Side-chain choices for a minibinder against desmoglein-3

An exposed stretch of β-strands poses an awkward chemical problem: a binder must cover scattered nonpolar groups while accommodating the charges and backbone hydrogen-bonding groups between them. The surface here belongs to a cadherin domain of human desmoglein-3, a desmosomal adhesion protein, and the binder is a 76-residue miniprotein that meets it with two helices.

Target sequence: EWVKFAKPCREGEDNSKRNPIAKITSDYQATQKITYRISGVGIDQPPFGIFVVDKNTGDINITAIVDREETPSFLITCRALNAQGLDVEKPLILTVKILDINDNPPVFS

Starting binder sequence: DQEDEALFELYIRIRQRIGRRILRLKNMIEATGGGGNASRNRMIIRILQMIIAILRTRVNRYLERLQASEEAALSQ

Backbone model:
């Protein structure tokens, strides 16, 4: 089974200072070599490459600034593969929420 | 926050220790051809797997609470 967390990200900001913004792990990694892969909108469907995973650690980094009005959340499909390339877990759907931070009007001096 | 990362990493370290013991017990069973203490060692493996499952359940529950709290704080 999976253990995971995902931090919310703020639109319009460079969230890479907070990487990894998510982490996933399968308990099968306790006794075997596991390769992690992710897919979905923001990864292998447009917009491409916003999220990347370390195949060995399950650390998920955000690589781009995102716009909440286009995508208020990303649904990342996570897979854990054994040495034979077979899934050892039911795929995990990880939600990364994109928060609106415009609580204050611009200040002009 | 760093709290969820620290908890996640602690879980990984504990699980890794338990995993190494499970592997050592599996190797002992194979080395004896399923004889000797194999039945006892299989029972210990099952107990260790249950410990991981209990720990996983508690860690996931706590991580979900931390995420909900962080999300609520950032949405204000």
């Amino acid at each position: 089974e999976w253990v995971k967390f995902a931090k919310p990200c703020r639109e319009g900001e460079d969230n890479s200072k907070r990487n990894p913004i998510a982490k996933i792990t399968s308990d099968y990694q306790a006794t075997q070599k596991i390769t992690y892969r992710i897919s979905g909108v923001g990864i292998d469907q447009p917009p491409f490459g916003i999220f990347v995973v370390d195949k060995n650690t399950g650390d998920i980094n955000i690589t781009a600034i995102v716009d909440r009005e286009e995508t208020p959340s990303f649904l990342i499909t996570c897979r854990a593969l054994n040495a034979q390339g077979l899934d050892v877990e039911k795929p995990l759907i990880l939600t990364v929420k994109i928060l609106d931070i415009n609580d204050n009007p611009p200040v002009f001096s | 926050d760093q709290e969820d990362e620290a908890l996640f990493e602690l879980y990984i370290r504990i699980r890794q220790r338990i995993g190494r013991r499970i592997l050592r017990l599996k190797n002992m069973i194979e080395a004896t051809g399923g004889g000797g203490n194999a039945s006892r060692n299989r029972m210990i493996i099952r107990i260790l797997q249950m410990i991981i499952a209990i720990l996983r359940t508690r860690v996931n529950r706590y991580l979900e609470r931390l995420q909900a709290s962080e999300e609520a704080a950032l949405s204000q």

Every structure and outcome described here is a computational prediction, not a measurement. Each design is made from the running best and compared with it, beginning with the starting binder. All changes are to the binder.

1. I12L changes a helix 1 isoleucine that rests against target T25. The design ranks about level with the start and is not kept. Leucine touches the same threonine, suggesting that either aliphatic shape will do. Nearby, binder E9 and R15 lose their salt bridges while Y11 and R56 gain packing contacts, with no clear net effect.

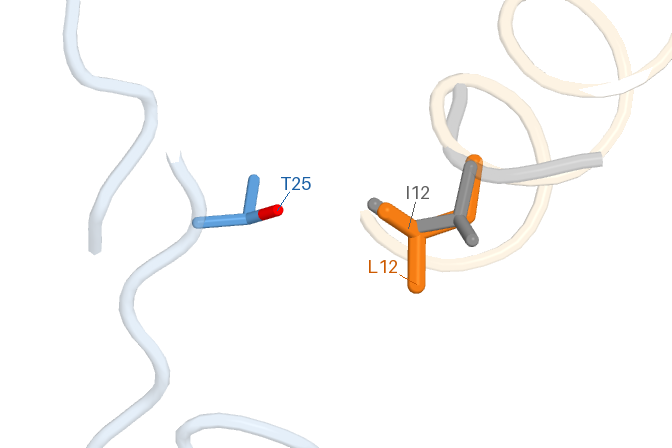
I12L beside target T25, with the old side chain in gray, the new one in orange and the target in blue. Throughout, dashed lines are the polar contacts of just the one model drawn; the text follows the consensus of the predictions, so the two can differ.

2. L23I, I52K and A53S come together. Binder L23 on helix 1 touches target T31, while on helix 2, I52 lies against target D27 and A53 has no consistent partner. This design scores far below the running best. I23 still reaches T31, K52 forms a salt bridge with D27, and S53 stays free, but the binder shifts and its F8 loses target I24 and T25. The lysine may disturb the arrangement around D27, which already pairs with binder R15 and R56, although its effect is not isolated. A new salt bridge evidently does not guarantee a better design, and the set is dropped.

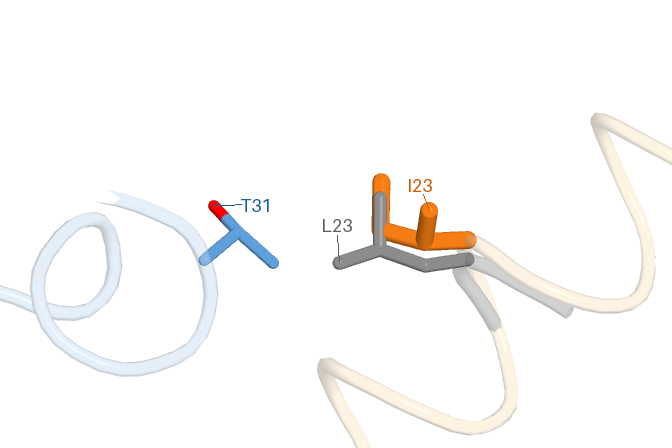
L23I near target T31, with the old binder superimposed on the new pose.

3. N60F, Q67V and L74T all lie along helix 2. Binder N60 hydrogen-bonds to the backbone of target W2 and touches V3, Q67 contacts target A6 and bonds to its backbone, and L74 lies against target P8, R10 and L99. The result ranks far worse and is discarded. The binder cannot be placed reliably, so there are no new contacts to interpret. Phenylalanine and valine side chains cannot replace the amides' hydrogen bonds, and threonine offers less nonpolar surface than leucine. Any of these losses could contribute.

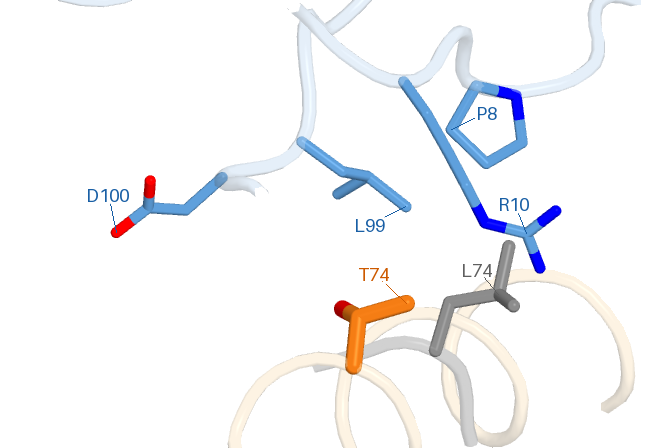
L74T with target P8, R10, L99 and D100.

4. E9Q neutralizes a helix 1 glutamate that forms a salt bridge with target K23 but also sits near the like charge of target D59. The ranking is essentially unchanged, so glutamate stays. Glutamine only grazes K23, and binder Q67 loses its contacts with target A6. Giving up an attraction and a repulsion together may roughly cancel, or this position may simply matter little.

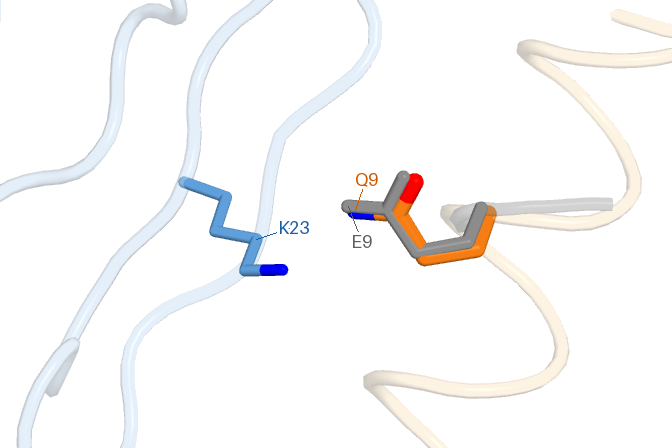
E9Q beside target K23.

5. E70W puts a large aromatic group on helix 2, where the glutamate touches target P8 and pairs with target R18. It scores below the running best and is not kept. Tryptophan reaches target P8 and L99 but cannot make the salt bridge, and binder Q67 and I52 lose their target contacts. The added nonpolar contact probably fails to repay the lost charge pair, though the ring's bulk could also be responsible.

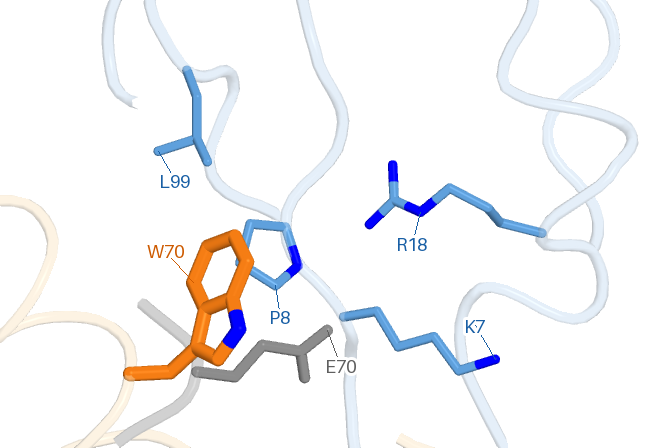
E70W among target K7, P8, R18 and L99.

6. D1S, E9N and S75A span the binder. D1, in the N-terminal loop, only brushes target K7, E9 pairs with target K23, and S75, at the end of helix 2, has marginal contact with target L99. The combination ranks about the same, leaving the start as the running best. S1 lies against K7, N9 hydrogen-bonds to K23, and A75 has no regular partner. Binder E5 picks up a salt bridge to K23, which may compensate for the one given up.

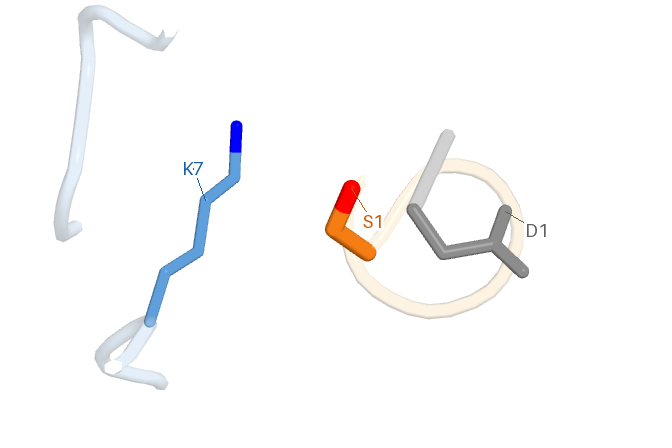
D1S beside target K7.

7. D4M replaces an aspartate early in helix 1 that sits against target F5. This design ranks better and becomes the running best. Methionine touches the same phenylalanine, and no contacts change elsewhere. The likely gain is in the quality of the contact: a flexible nonpolar chain suits an aromatic ring, whereas a carboxylate pays to shed water there and gets little back.

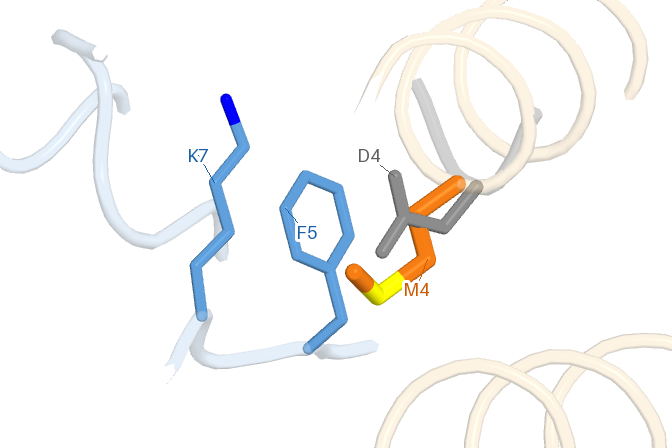
D4M with target F5 and K7.

8. I22Q, L23T and L74R make nonpolar positions more polar. In the running best, binder I22 and L23 both touch target T31, while L74 contacts target P8 and L99 and has a backbone hydrogen bond with target R10. The design ranks worse and is set aside. Neither Q22 nor T23 keeps a steady hold on the target. R74 retains the backbone bond and the L99 contact, but loses P8 and brings a positive charge close to target R18. Lost packing and repulsion are both plausible causes, and this design cannot separate them.

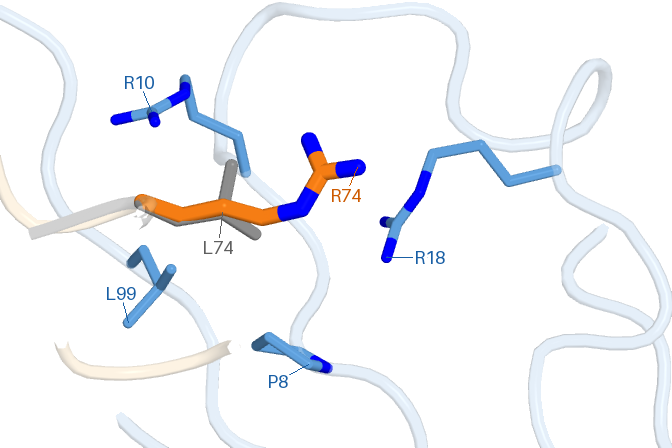
L74R among target P8, R10, R18 and L99.

9. E5D shortens a helix 1 glutamate that lies along target K7 and forms a salt bridge with it. The design scores above the running best, so D5 is carried forward with M4. Aspartate pairs with both K7 and K23 of the target. The shorter chain apparently holds the same charge where the two lysines can share it.

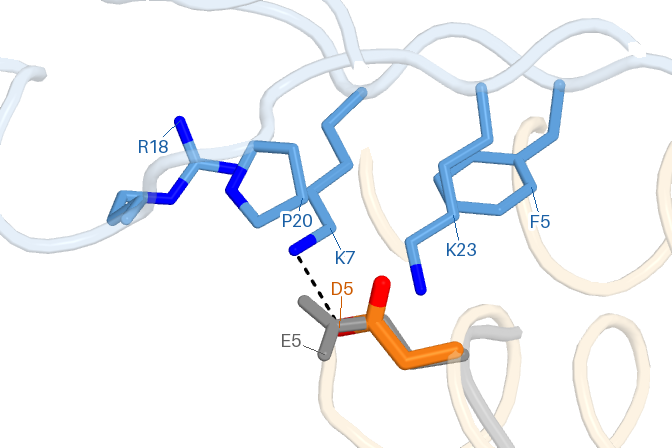
E5D with target F5, K7, R18, P20 and K23.

10. E9D applies the same shortening one helical turn along, at the glutamate that pairs with target K23 near target D59. It ranks on a par with the running best and is not adopted. Aspartate keeps the salt bridge and is no longer close to D59. Together with the glutamine and asparagine variants, this suggests that binder position 9 accepts various polar side chains and that the nearby like charge costs little.

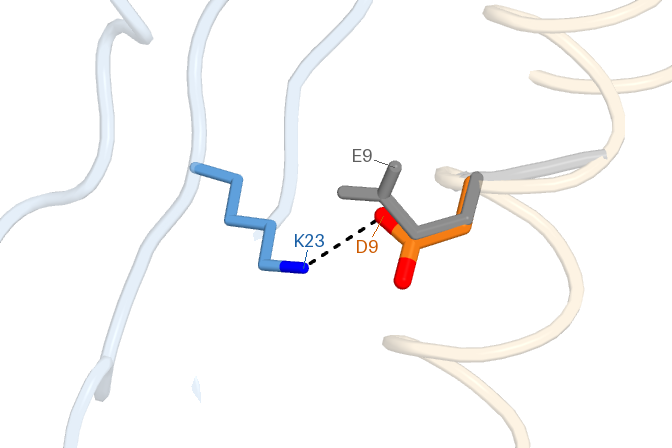
E9D beside target K23.

11. D1S, Q16D and L23I are combined. In the running best, binder D1 lies against target K7 and pairs with both K7 and R18, Q16 on helix 1 has no consistent partner, and L23 touches target T31. The design ranks better, and all three changes are kept. S1 only skims K7, D16 just reaches target Q29 and A30, and I23 maintains the T31 contact. Binder R15 gives up its salt bridge to target D27 and gains contact with Q29, while binder Y11 and R56 add packing against target T25 and D27, respectively. These mixed exchanges do not clearly explain the gain, and no single change can take the credit.

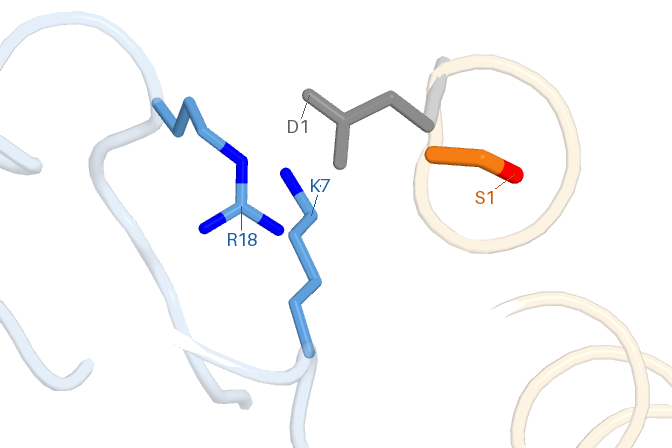
D1S with target K7 and R18.

12. D5T removes the binder carboxylate shared by target K7 and K23. The design comes out about even with the running best, and D5 stays. Threonine makes only glancing contact with target F5 and K7, and binder Y11 loses its hydrogen bond to target D27. The contacts do not explain why this is tolerated. It also qualifies the reading of design 9, whose gain may owe as much to removing glutamate as to bridging the lysines.

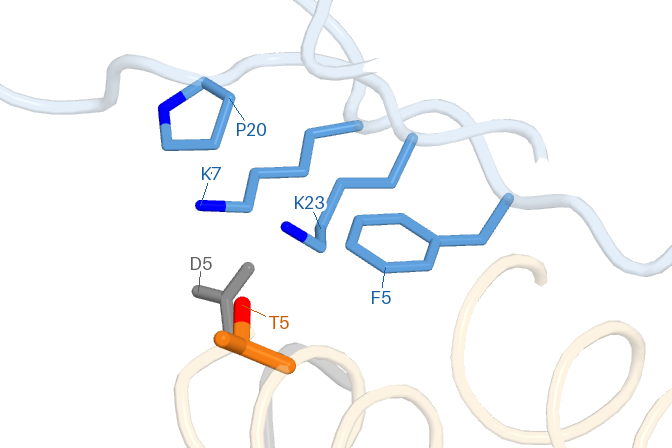
D5T among target F5, K7, P20 and K23.

13. E64D shortens the helix 2 glutamate that pairs with target K4. The ranking hardly moves, and E64 is retained. Aspartate makes the same salt bridge, probably because the flexible lysine can adjust to either length.

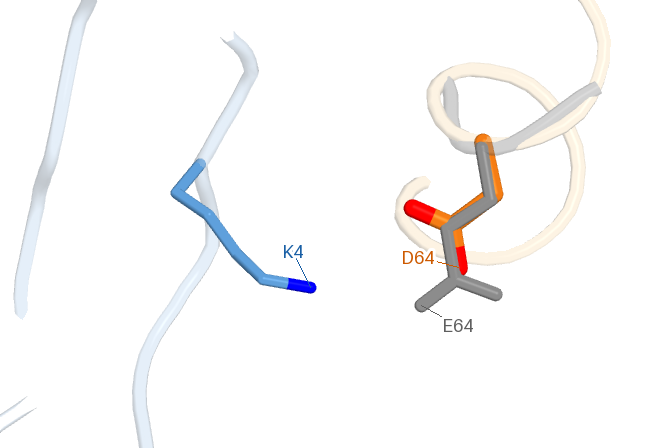
E64D beside target K4.

14. M4V puts a short, β-branched side chain in place of the methionine lying against target F5. This design scores below the running best, so methionine stays. Valine still touches F5, but binder D5 loses its salt bridge to target K23 and binder E71 loses contact with target P8. With both aspartate and valine ranking behind methionine, nonpolar character alone seems insufficient. Reach, flexibility and methionine's greater helix propensity may all matter.

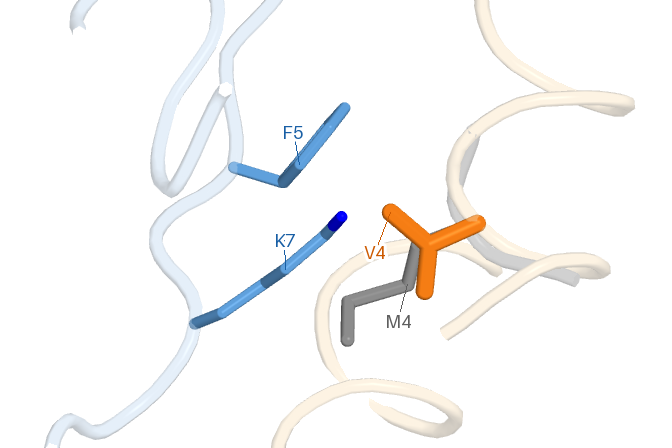
M4V with target F5 and K7.

The best overall is design 11, which carries D1S, D4M, E5D, Q16D and L23I. It ranks far better than the start, and its interface is predicted with confidence.

Final binder sequence: SQEMDALFELYIRIRDRIGRRIIRLKNMIEATGGGGNASRNRMIIRILQMIIAILRTRVNRYLERLQASEEAALSQ

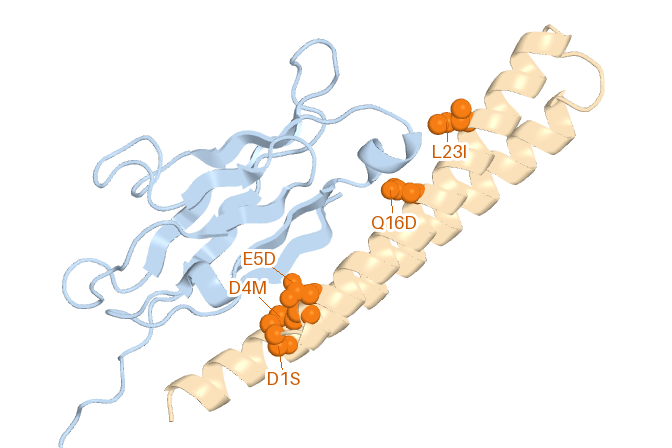
The final complex, with the target in pale blue, the binder in pale orange and side chains that differ from the start as orange spheres.

The predictions favor a binder that covers the target's nonpolar spots and supplies polar partners around them. On helix 1, the clearest preference is for a long, flexible nonpolar residue, M4, against target F5. Binder F8, Y11 and I12 cover the region around target V3 and T25, and aliphatic residues at 22 and 23 meet target T31. Binder R15 hydrogen-bonds to target T25 and S26. F8, Y11 and R15 are never varied, so their roles rest on modelled contacts alone, as do those of R56 and L63 on helix 2, which meet target D27 and F5.

Elsewhere on helix 2, the favored design keeps amides at 60 and 67 for the target backbone, acids at 64, 70 and 71 for target K4, R18 and K97, and leucine at 74 for target P8 and L99. There is latitude at binder positions 9, 12 and 64, and aspartate or threonine serves at 5. The predictions argue against aspartate or valine at 4, glutamate at 5 and tryptophan at 70. On the less specific evidence of combined changes, they also discourage lysine at 52, replacing the backbone-binding amides with nonpolar groups, and making 22, 23 and 74 polar or charged.